Q: What is the target?

A: Profilin from octopus, possibly just one domain of it. The binder is an antibody Fv.

Q: What are the sequences, and where is the site?

A: Target: MNSLAFAPASHYHQNSSWKKWLEHLLKNFKNLELREAGLVLHSGLTLSRSKGFKITNKELQHIGNCFCDPTIELISLNGITYCIKVFTPTQLVAFNGARYVVISKTQSMFIILLCSSPKKSRALSDWLKIAASKIIDPQP

Starting Fv: VH: QVQLKESGPGLVAPSQSLSITCTVSGLSSEDDADNWVRQPPGKGLEWLGMIYSNGSALYNSTLKSRLSISKDNSKSQIFLKMNSLQTIDDARYYCVRTNGYDGRIDYWGQGTLVTVSA VL: QAVVTQESALTTSPGETVTLTCRSSTGAVTEDDFANWVQEKPDHLFTGLIGAADDRLPGVPARFSGSLIGDKAALTITGAQTEDEAIYFCALSLDRRFVFGGGTKLTVL

Modelled complex:
């Protein structure tokens, strides 16, 4: 699996730094079929997003509720519904046939990755768990 | 090394409530989950429910109305409460720790025997 | 309610290869069911062997391997040993809730 060759998340505090981080992520994880990504504060503010990434406030609040209530089985992103198969207080993985979503929760934000090959979901989720643990959350 | 130790009442009268405590020693991840599992005499294993580090829980759907799982992170303790016990609830009750990502069963407690008798 | 089914008993000899299977009433066992294999020895000593269908836990002898074969999860013991005589349980994560099989009593003669 790709190493943590990216600069530590602490070098990406500013919004422009987050954009570069996402661009490098999408390029470096093309072999994992990463298609879209978003960095969204729990408050609803998008710090950075790839082309095509969309999330409504209702969808985001529901995702936040999922991290507090494991009985919730479904999430939606841009109107597409995914079934949660893996859940922890800091990360979930959800599937819709040929697509899947990995979401990591940090103290202040969600890191949301959309991919098209479910076979690669374990590898991407393992990497993201490590990467998210190294993020220094942005200050206003 | 993680160790899990159950402590329970041994004997319980029919229709009464069961309370069991699991004490966890060793390192924990915020993504670990603690589970309750029981084994009736001469029978297989039945999963009762689980609790995550944040206090949220999932339950066996057929037993949910009688179960409550809670935890005290400051004491590293997990609690099982079960109401309205009958003789069908005779079992050895185990606390079990699973890995948070894929539910791998990493650690088992010794179990505590509970007998429901008149 | 979903039912997970295992062989009730199997007999093997030291040095032989034996395979235990685990099936679900809801359909084929897939990677999303995160099959676990657990060993029970006397007196009620439970030890995890395999998680996520094929992930061997630390300290588990290499003769134990897990796989998905056809519609089932499988535990294979390559070169069985007398100490492998035990009861083996399969567990599947269905709707993120565990369902255990009835257990397979393995006898090594």
């Amino acid at each position: 699996m790709n190493s943590l060759a990216f600069a530590p998340a602490s070098h990406y505090h500013q919004n422009s730094s987050w954009k570069k981080w996402l661009e490098h992520l999408l390029k470096n994880f093309k072999n994992l079929e990463l298609r879209e990504a978003g960095l969204v504060l729990h408050s609803g503010l998008t710090l950075s997003r790839s082309k095509g990434f969309k999330i409504t406030n209702k969808e985001l609040q529901h995702i936040g509720n999922c991290f507090c209530d494991p009985t919730i089985e479904l999430i939606s992103l841009n109107g597409i519904t995914y079934c949660i198969k893996v859940f922890t207080p800091t990360q979930l993985v959800a599937f819709n046939g040929a697509r899947y979503v990995v979401i990591s929760k940090t103290q202040s934000m969600f890191i949301i990755l959309l991919c098209s090959s479910p076979k690669k979901s374990r590898a991407l989720s393992d990497w993201l768990k490590i990467a998210a643990s190294k993020i220094i959350d942005p200050q206003p | 090394q993680v160790q899990l130790k159950e402590s329970g009442p041994g004997l319980v009268a029919p229709s009464q409530s069961l309370s069991i405590t699991c004490t966890v020693s060793g390192l924990s991840s915020e993504d670990d989950a603690d589970n309750w599992v029981r084994q009736p005499p001469g029978k297989g294993l039945e999963w009762l429910g689980m609790i995550y580090s944040n206090g949220s829980a999932l339950y066996n759907s057929t037993l949910k109305s009688r179960l409550s799982i809670s935890k005290d992170n400051s004491k590293s303790q997990i609690f099982l409460k079960m109401n309205s016990l009958q003789t069908i609830d005779d079992a050895r009750y185990y606390c079990v720790r699973t890995n948070g990502y894929d539910g791998r069963i990493d650690y088992w407690g010794q179990g505590t025997l509970v007998t429901v008798s008149a | 309610q979903a039912v997970v089914t295992q062989e009730s008993a199997l007999t093997t000899s030291p040095g032989e290869t034996v395979t235990l299977t685990c099936r679900s009433s809801t359909g084929a066992v897939t990677e999303d069911d995160f099959a676990n294999w657990v060993q029970e020895k006397p007196d009620h000593l439970f030890t995890g062997l395999i998680g996520a269908a094929d992930d061997r836990l630390p300290g588990v002898p290499a003769r134990f391997s897990g796989s998905l074969i056809g519609d089932k999860a499988a535990l294979t013991i390559t070169g069985a040993q007398t100490e492998d005589e035990a009861i083996y349980f399969c567990a599947l994560s269905l709707d993120r809730r565990f369902v255990f099989g009835g257990g397979t009593k393995l006898t090594v003669l």

The site spans a loop (Pro70 to Glu73), a strand (Ile84 to Thr88), the stretch leading to Phe95, and a helix bearing Arg122, Ser125, Asp126 and Lys129. Binder residues carry H: or L: for heavy or light chain, numbered sequentially along each; unprefixed residues are the target's. All structures and binding outcomes here are computed, not measured.

Q: In CDR-H3, H:Gly100 grazes Phe87 and Thr88, while H:Tyr101 packs against Val86, Arg122 and Ser125, hydrogen-bonding to the last. Is H:Gly100Ala with H:Tyr101Leu an upgrade?

A: Yes, a predicted upgrade, and the new incumbent. The alanine also brushes Val86, and the leucine settles on Thr88 and Gln91. L:Arg97 gains a salt bridge to Glu73, though H:Asp31 loses its hold on Thr88 and Thr90. Alanine may stiffen the loop, or leucine may fit the strand well; their effects cannot be separated.

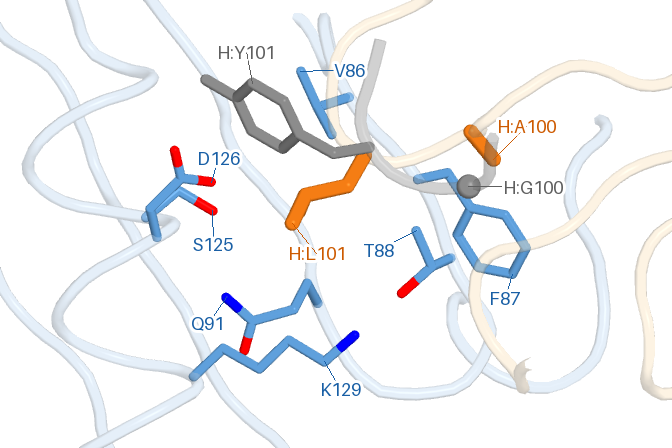
H:Tyr101Leu and H:Gly100Ala near Thr88, Gln91 and Ser125, with old side chains gray, new ones orange and target residues blue. The close-ups each come from a single predicted structure, whose polar contacts are dashed; the text goes by what most predictions agree on, which may be fewer bonds.

Q: H:Asp31 forms a salt bridge with Lys129, and H:Ala57 skims Pro70 and Thr71. Tell me whether the H:Asp31Thr, H:Ala57Val variant gains or loses affinity.

A: Neither; predicted affinity is about unchanged, so the incumbent stays. Threonine rests against Thr88 and Lys129, valine stays peripheral, and L:Arg97 loses its bridge. Packing may offset the lost charge pairs.

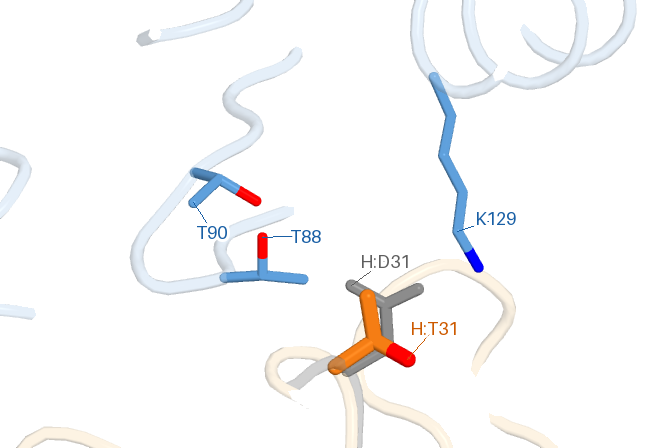
H:Asp31Thr beside Thr88, Thr90 and Lys129.

Q: H:Ala100 lightly touches the strand, and H:Asp102 pairs with Arg122. L:Arg96, in CDR-L3, lies along Ile84 to Phe87 and hydrogen-bonds to the backbone of Pro70 and Ile72. Is H:Ala100Trp, H:Asp102Arg and L:Arg96Leu an upgrade or a downgrade?

A: A large predicted downgrade, with no reliable pose. Leucine cannot make arginine's side-chain hydrogen bonds, and tryptophan may crowd the strand.

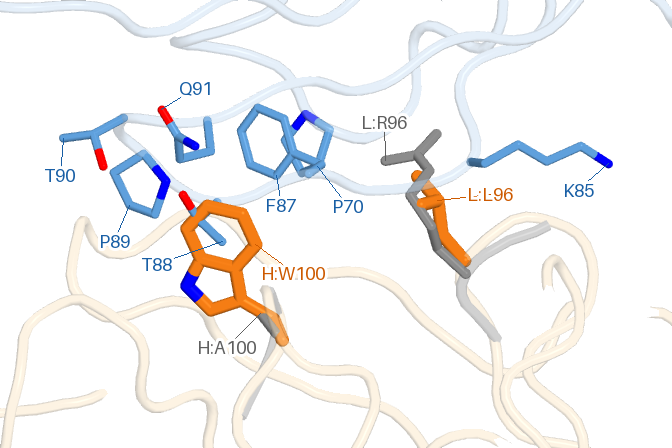
L:Arg96Leu and H:Ala100Trp, laid onto the incumbent's pose, near Pro70, Phe87 and Thr88.

Q: H:Leu58 sits against Pro70 and Thr71, and L:Ala52 just reaches Arg122. Is H:Leu58Ile with L:Ala52Trp an upgrade?

A: No, more of a sidegrade in the predictions, and it is not kept. Isoleucine preserves both contacts, as suits a similar hydrophobe. Tryptophan leans on Arg122 with no evident net benefit.

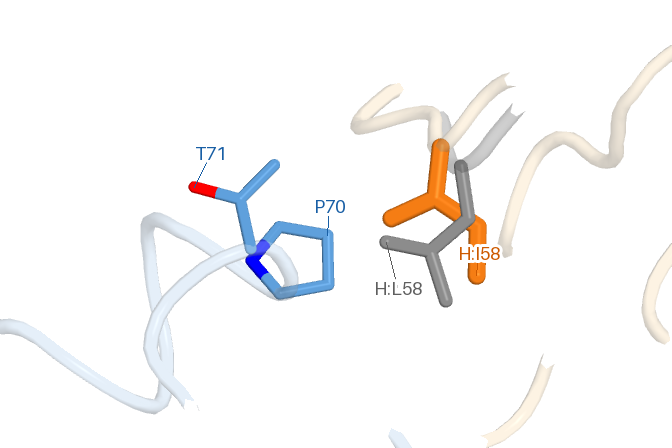
H:Leu58Ile beside Pro70 and Thr71.

Q: In CDR-H2, H:Tyr52 packs against Pro70 and Phe87, and H:Ser53 grazes Pro89. L:Asp95 sits near the like-charged Glu73. Does the H:Tyr52Thr, H:Ser53Ala, L:Asp95Arg variant gain or lose affinity?

A: It loses a great deal of predicted affinity. Threonine scarcely reaches Phe87, and alanine has no stable contact. New salt bridges, L:Arg95 to Glu73 and L:Glu31 to Lys119, apparently cannot make up for the missing ring.

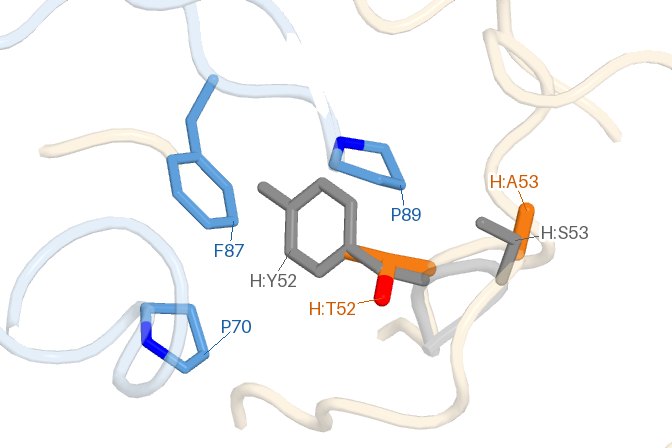
H:Tyr52Thr and H:Ser53Ala near Pro70, Phe87 and Pro89.

Q: H:Ser56 rests on Pro70, L:Arg96 links the target's loop and strand, and L:Arg97 pairs with Glu73. Is H:Ser56Thr, L:Arg96Ser and L:Arg97Asn an upgrade or a downgrade?

A: A steep predicted downgrade, without a convincing pose. The short, neutral light-chain replacements probably lack the reach for the loop backbone and the charge for Glu73.

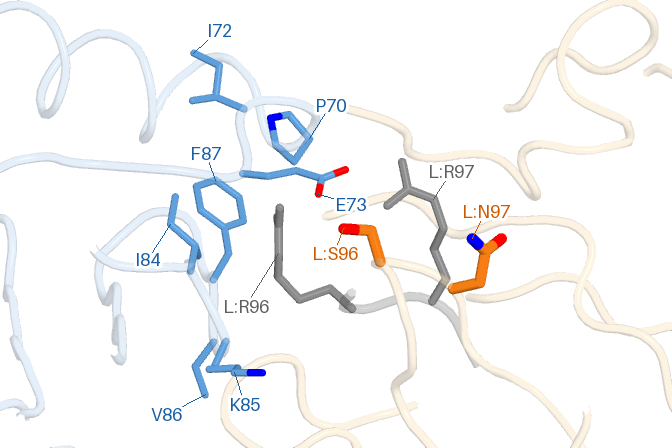
L:Arg96Ser and L:Arg97Asn, laid onto the incumbent's pose, near Pro70, Ile72, Glu73 and Phe87.

Q: H:Ala100 brushes the strand, L:Glu31 grazes Lys119, and L:Arg96 bonds to the loop backbone. Is H:Ala100Gly, L:Glu31Asp and L:Arg96Tyr an upgrade?

A: No, a large predicted downgrade, and the pose is uncertain. Tyrosine offers bulk but probably cannot mimic arginine's several hydrogen-bond donors. The other swaps may contribute.

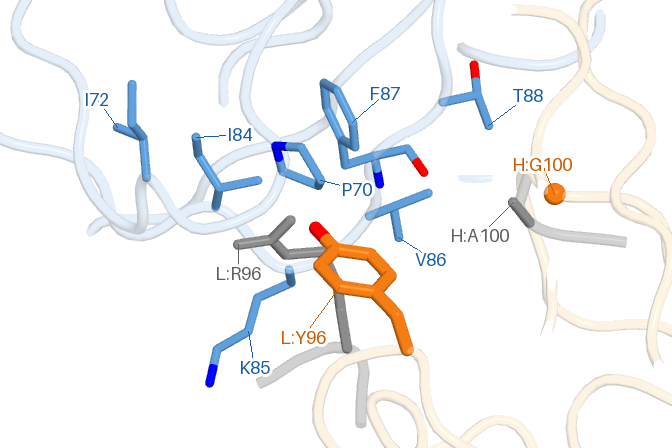
L:Arg96Tyr and H:Ala100Gly near Pro70, Ile72 and Phe87.

Q: H:Ser53 skims Pro89, and H:Leu101 packs against Thr88 and Gln91. Tell me whether the H:Ser53Lys, H:Leu101Phe variant gains or loses affinity.

A: Neither; predicted affinity holds roughly level, and the incumbent stands. Lysine stays marginal. Phenylalanine keeps Thr88 and trades Gln91 for Ser125, Asp126 and Lys129, while L:Arg97 loses its bridge. The site seems to accommodate either large hydrophobe.

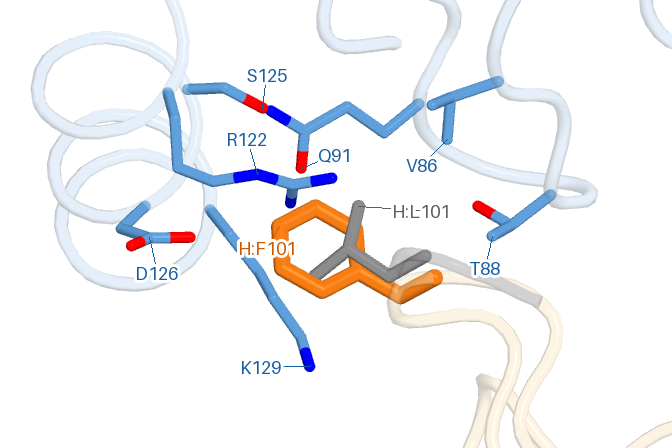
H:Leu101Phe among Thr88, Gln91, Ser125, Asp126 and Lys129.

Q: H:Glu30 hydrogen-bonds to Thr90, and H:Asp102 packs and pairs with Arg122. Is H:Glu30Ile with H:Asp102Arg an upgrade or a downgrade?

A: A predicted upgrade, and it becomes the incumbent. Isoleucine packs against Thr90, the arginine finds a salt bridge with Asp126, and H:Leu101 now touches Lys129. The helix offers both charges, which may be why reversal works here. H:Asp102Arg also appeared in an earlier losing variant, so its companions there look more suspect.

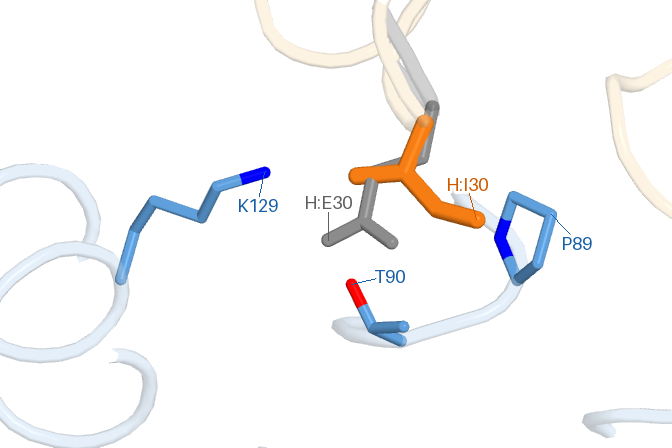
H:Glu30Ile near Pro89, Thr90 and Lys129.

Q: H:Leu58 covers Pro70 and Thr71, L:Phe34 rests on Val86, and L:Arg96 holds the loop backbone, Lys85 and Phe87. Is H:Leu58Asp, L:Phe34Leu and L:Arg96Phe an upgrade?

A: No, a severe predicted downgrade, with no dependable pose. Phenylalanine cannot donate the hydrogen bonds, aspartate puts charge against a proline, and leucine may cover Val86 less well. Any of these could matter.

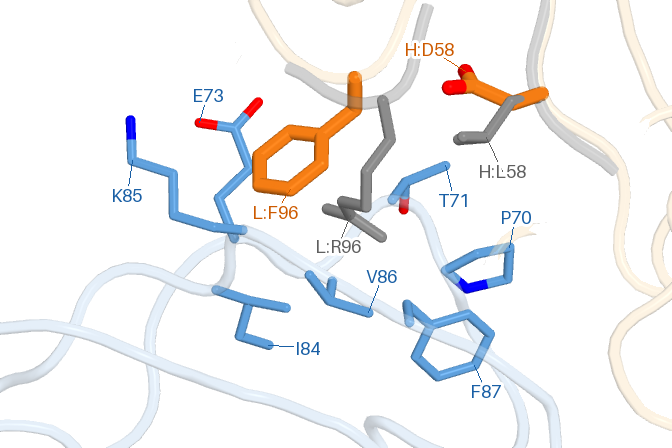
L:Arg96Phe and H:Leu58Asp, laid onto the incumbent's pose, near Pro70, Thr71 and Phe87.

Q: H:Ala57 grazes Pro70 and Thr71, L:Asp32 has no consistent contact, and L:Asp55 pairs with Arg122. Does the H:Ala57Thr, L:Asp32Leu, L:Asp55Glu variant gain or lose affinity?

A: It gains predicted affinity and takes over as incumbent. Threonine remains peripheral, glutamate keeps the salt bridge, and leucine packs against Phe95. H:Asp31 also adds packing with Lys129. Turning an idle charge into a hydrophobic contact is a plausible cause, though not isolated.

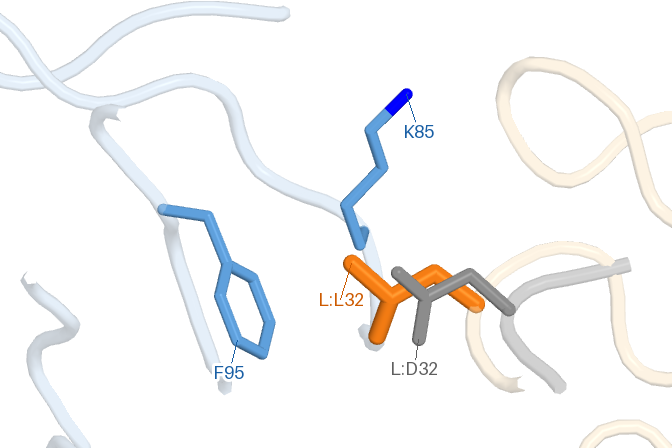
L:Asp32Leu near Lys85 and Phe95.

Q: H:Tyr52 packs against Pro70, Phe87 and Pro89, H:Ser53 brushes Pro89, and H:Leu58 touches Thr71. Is H:Tyr52Ser, H:Ser53Asp and H:Leu58Asn an upgrade or a downgrade?

A: A large predicted downgrade, and no trustworthy pose emerges. Small polar side chains probably leave this nonpolar patch poorly covered.

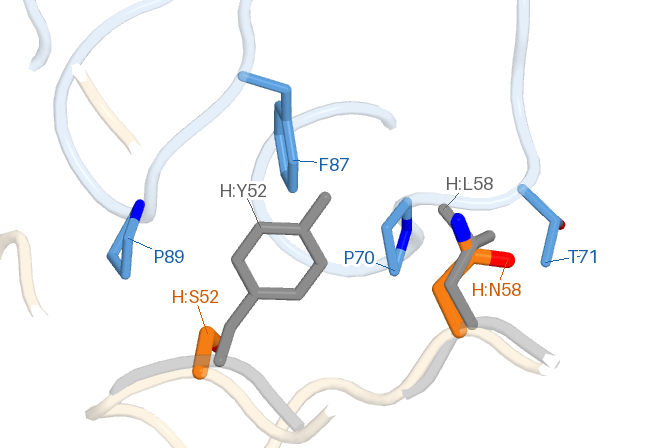
H:Tyr52Ser and H:Leu58Asn near Pro70, Thr71, Phe87 and Pro89.

Q: H:Tyr52 spans that patch, H:Leu101 sits on Thr88 and Gln91, and L:Arg96 ties loop to strand. Is H:Tyr52Leu, H:Leu101Ser and L:Arg96Gln an upgrade?

A: No, a large predicted downgrade. Leucine keeps Pro70 and Phe87 but misses Pro89. Serine exchanges packing for a hydrogen bond to Lys129. Glutamine packs against Phe87 and bonds to its backbone, letting go of the loop. H:Ser56 gains a bond to the Cys68 backbone and L:Asp95 a bridge to Lys85, but these additions seem poor substitutes for the original fit.

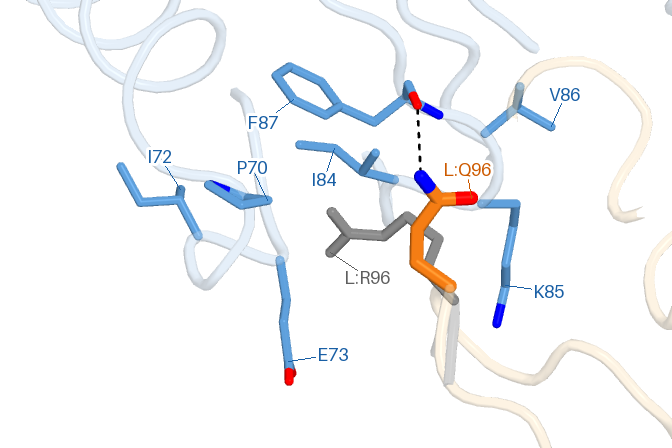
L:Arg96Gln near Pro70, Ile72, Lys85 and Phe87.

Q: H:Tyr52 contacts both prolines and Phe87, while L:Ala52 skims Arg122. Tell me whether the H:Tyr52Gly, L:Ala52Val variant gains or loses affinity.

A: It loses predicted affinity heavily, and its pose is unreliable. Even tryptophan was tolerated in place of L:Ala52, so removing the tyrosine ring is the likelier cause.

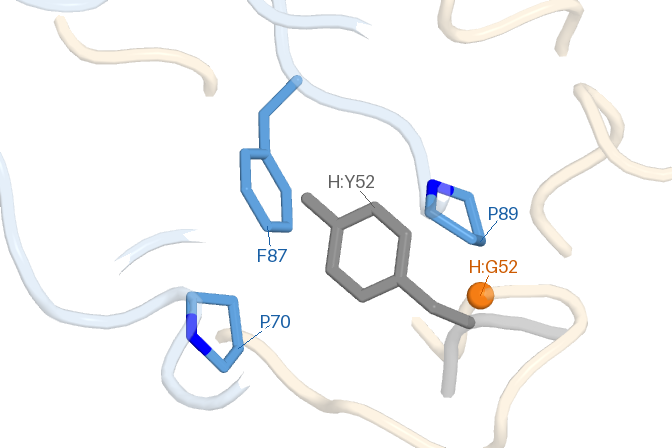
H:Tyr52Gly near Pro70, Phe87 and Pro89.

Q: H:Leu101 packs against Thr88 and Gln91, and L:Glu55 pairs with Arg122. Is H:Leu101Ile with L:Glu55Asn an upgrade or a downgrade?

A: A predicted downgrade. Isoleucine keeps only Thr88, and asparagine hardly reaches Arg122. The altered branching, the lost salt bridge or both may be responsible.

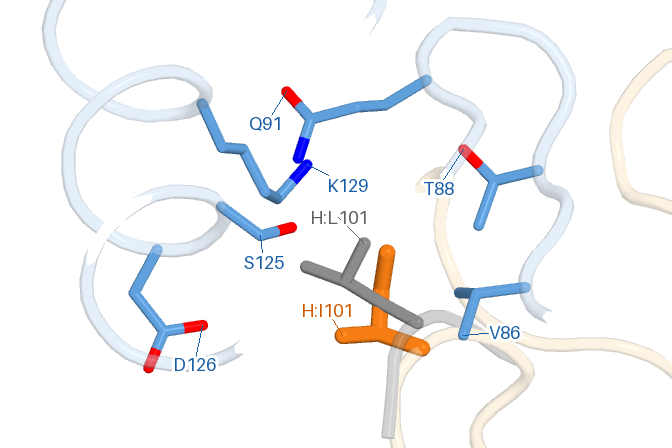
H:Leu101Ile near Thr88, Gln91 and Lys129.

Q: Which design is best overall?

A: The incumbent carrying H:Glu30Ile, H:Ala57Thr, H:Gly100Ala, H:Tyr101Leu, H:Asp102Arg, L:Asp32Leu and L:Asp55Glu. It is predicted to bind far better than the start, with a confidently modelled interface.

Final Fv: VH: QVQLKESGPGLVAPSQSLSITCTVSGLSSIDDADNWVRQPPGKGLEWLGMIYSNGSTLYNSTLKSRLSISKDNSKSQIFLKMNSLQTIDDARYYCVRTNALRGRIDYWGQGTLVTVSA VL: QAVVTQESALTTSPGETVTLTCRSSTGAVTELDFANWVQEKPDHLFTGLIGAADERLPGVPARFSGSLIGDKAALTITGAQTEDEAIYFCALSLDRRFVFGGGTKLTVL

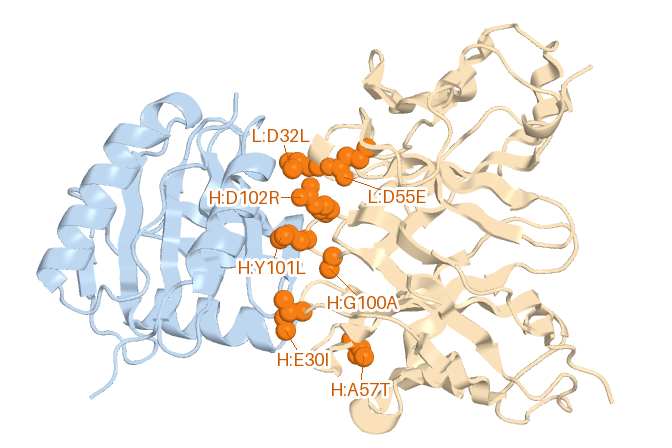
The whole final complex, target pale blue and binder pale orange, with side chains that differ from the start as orange spheres.

Q: What does this target want from a binder?

A: The predictions favor two anchors: L:Arg96, long enough to lie along the strand and bond to the Pro70 and Ile72 backbone, and H:Tyr52, whose ring covers Pro70, Phe87 and Pro89. Every variant replacing either fares far worse, although other swaps always come along.

Around them, the predictions favor hydrophobes: leucine or phenylalanine at H:101 against Thr88, leucine or isoleucine at H:58, L:Phe34 on Val86 and L:Leu32 on Phe95. The helix suits matched charges, with L:Asp54 and L:Glu55 facing Arg122, H:Asp31 facing Lys129, and H:Arg102 reaching Asp126 despite the nearby Arg122. They argue against shrinking the anchors, putting small polar residues on the proline patch, and counting on new salt bridges to repay lost packing.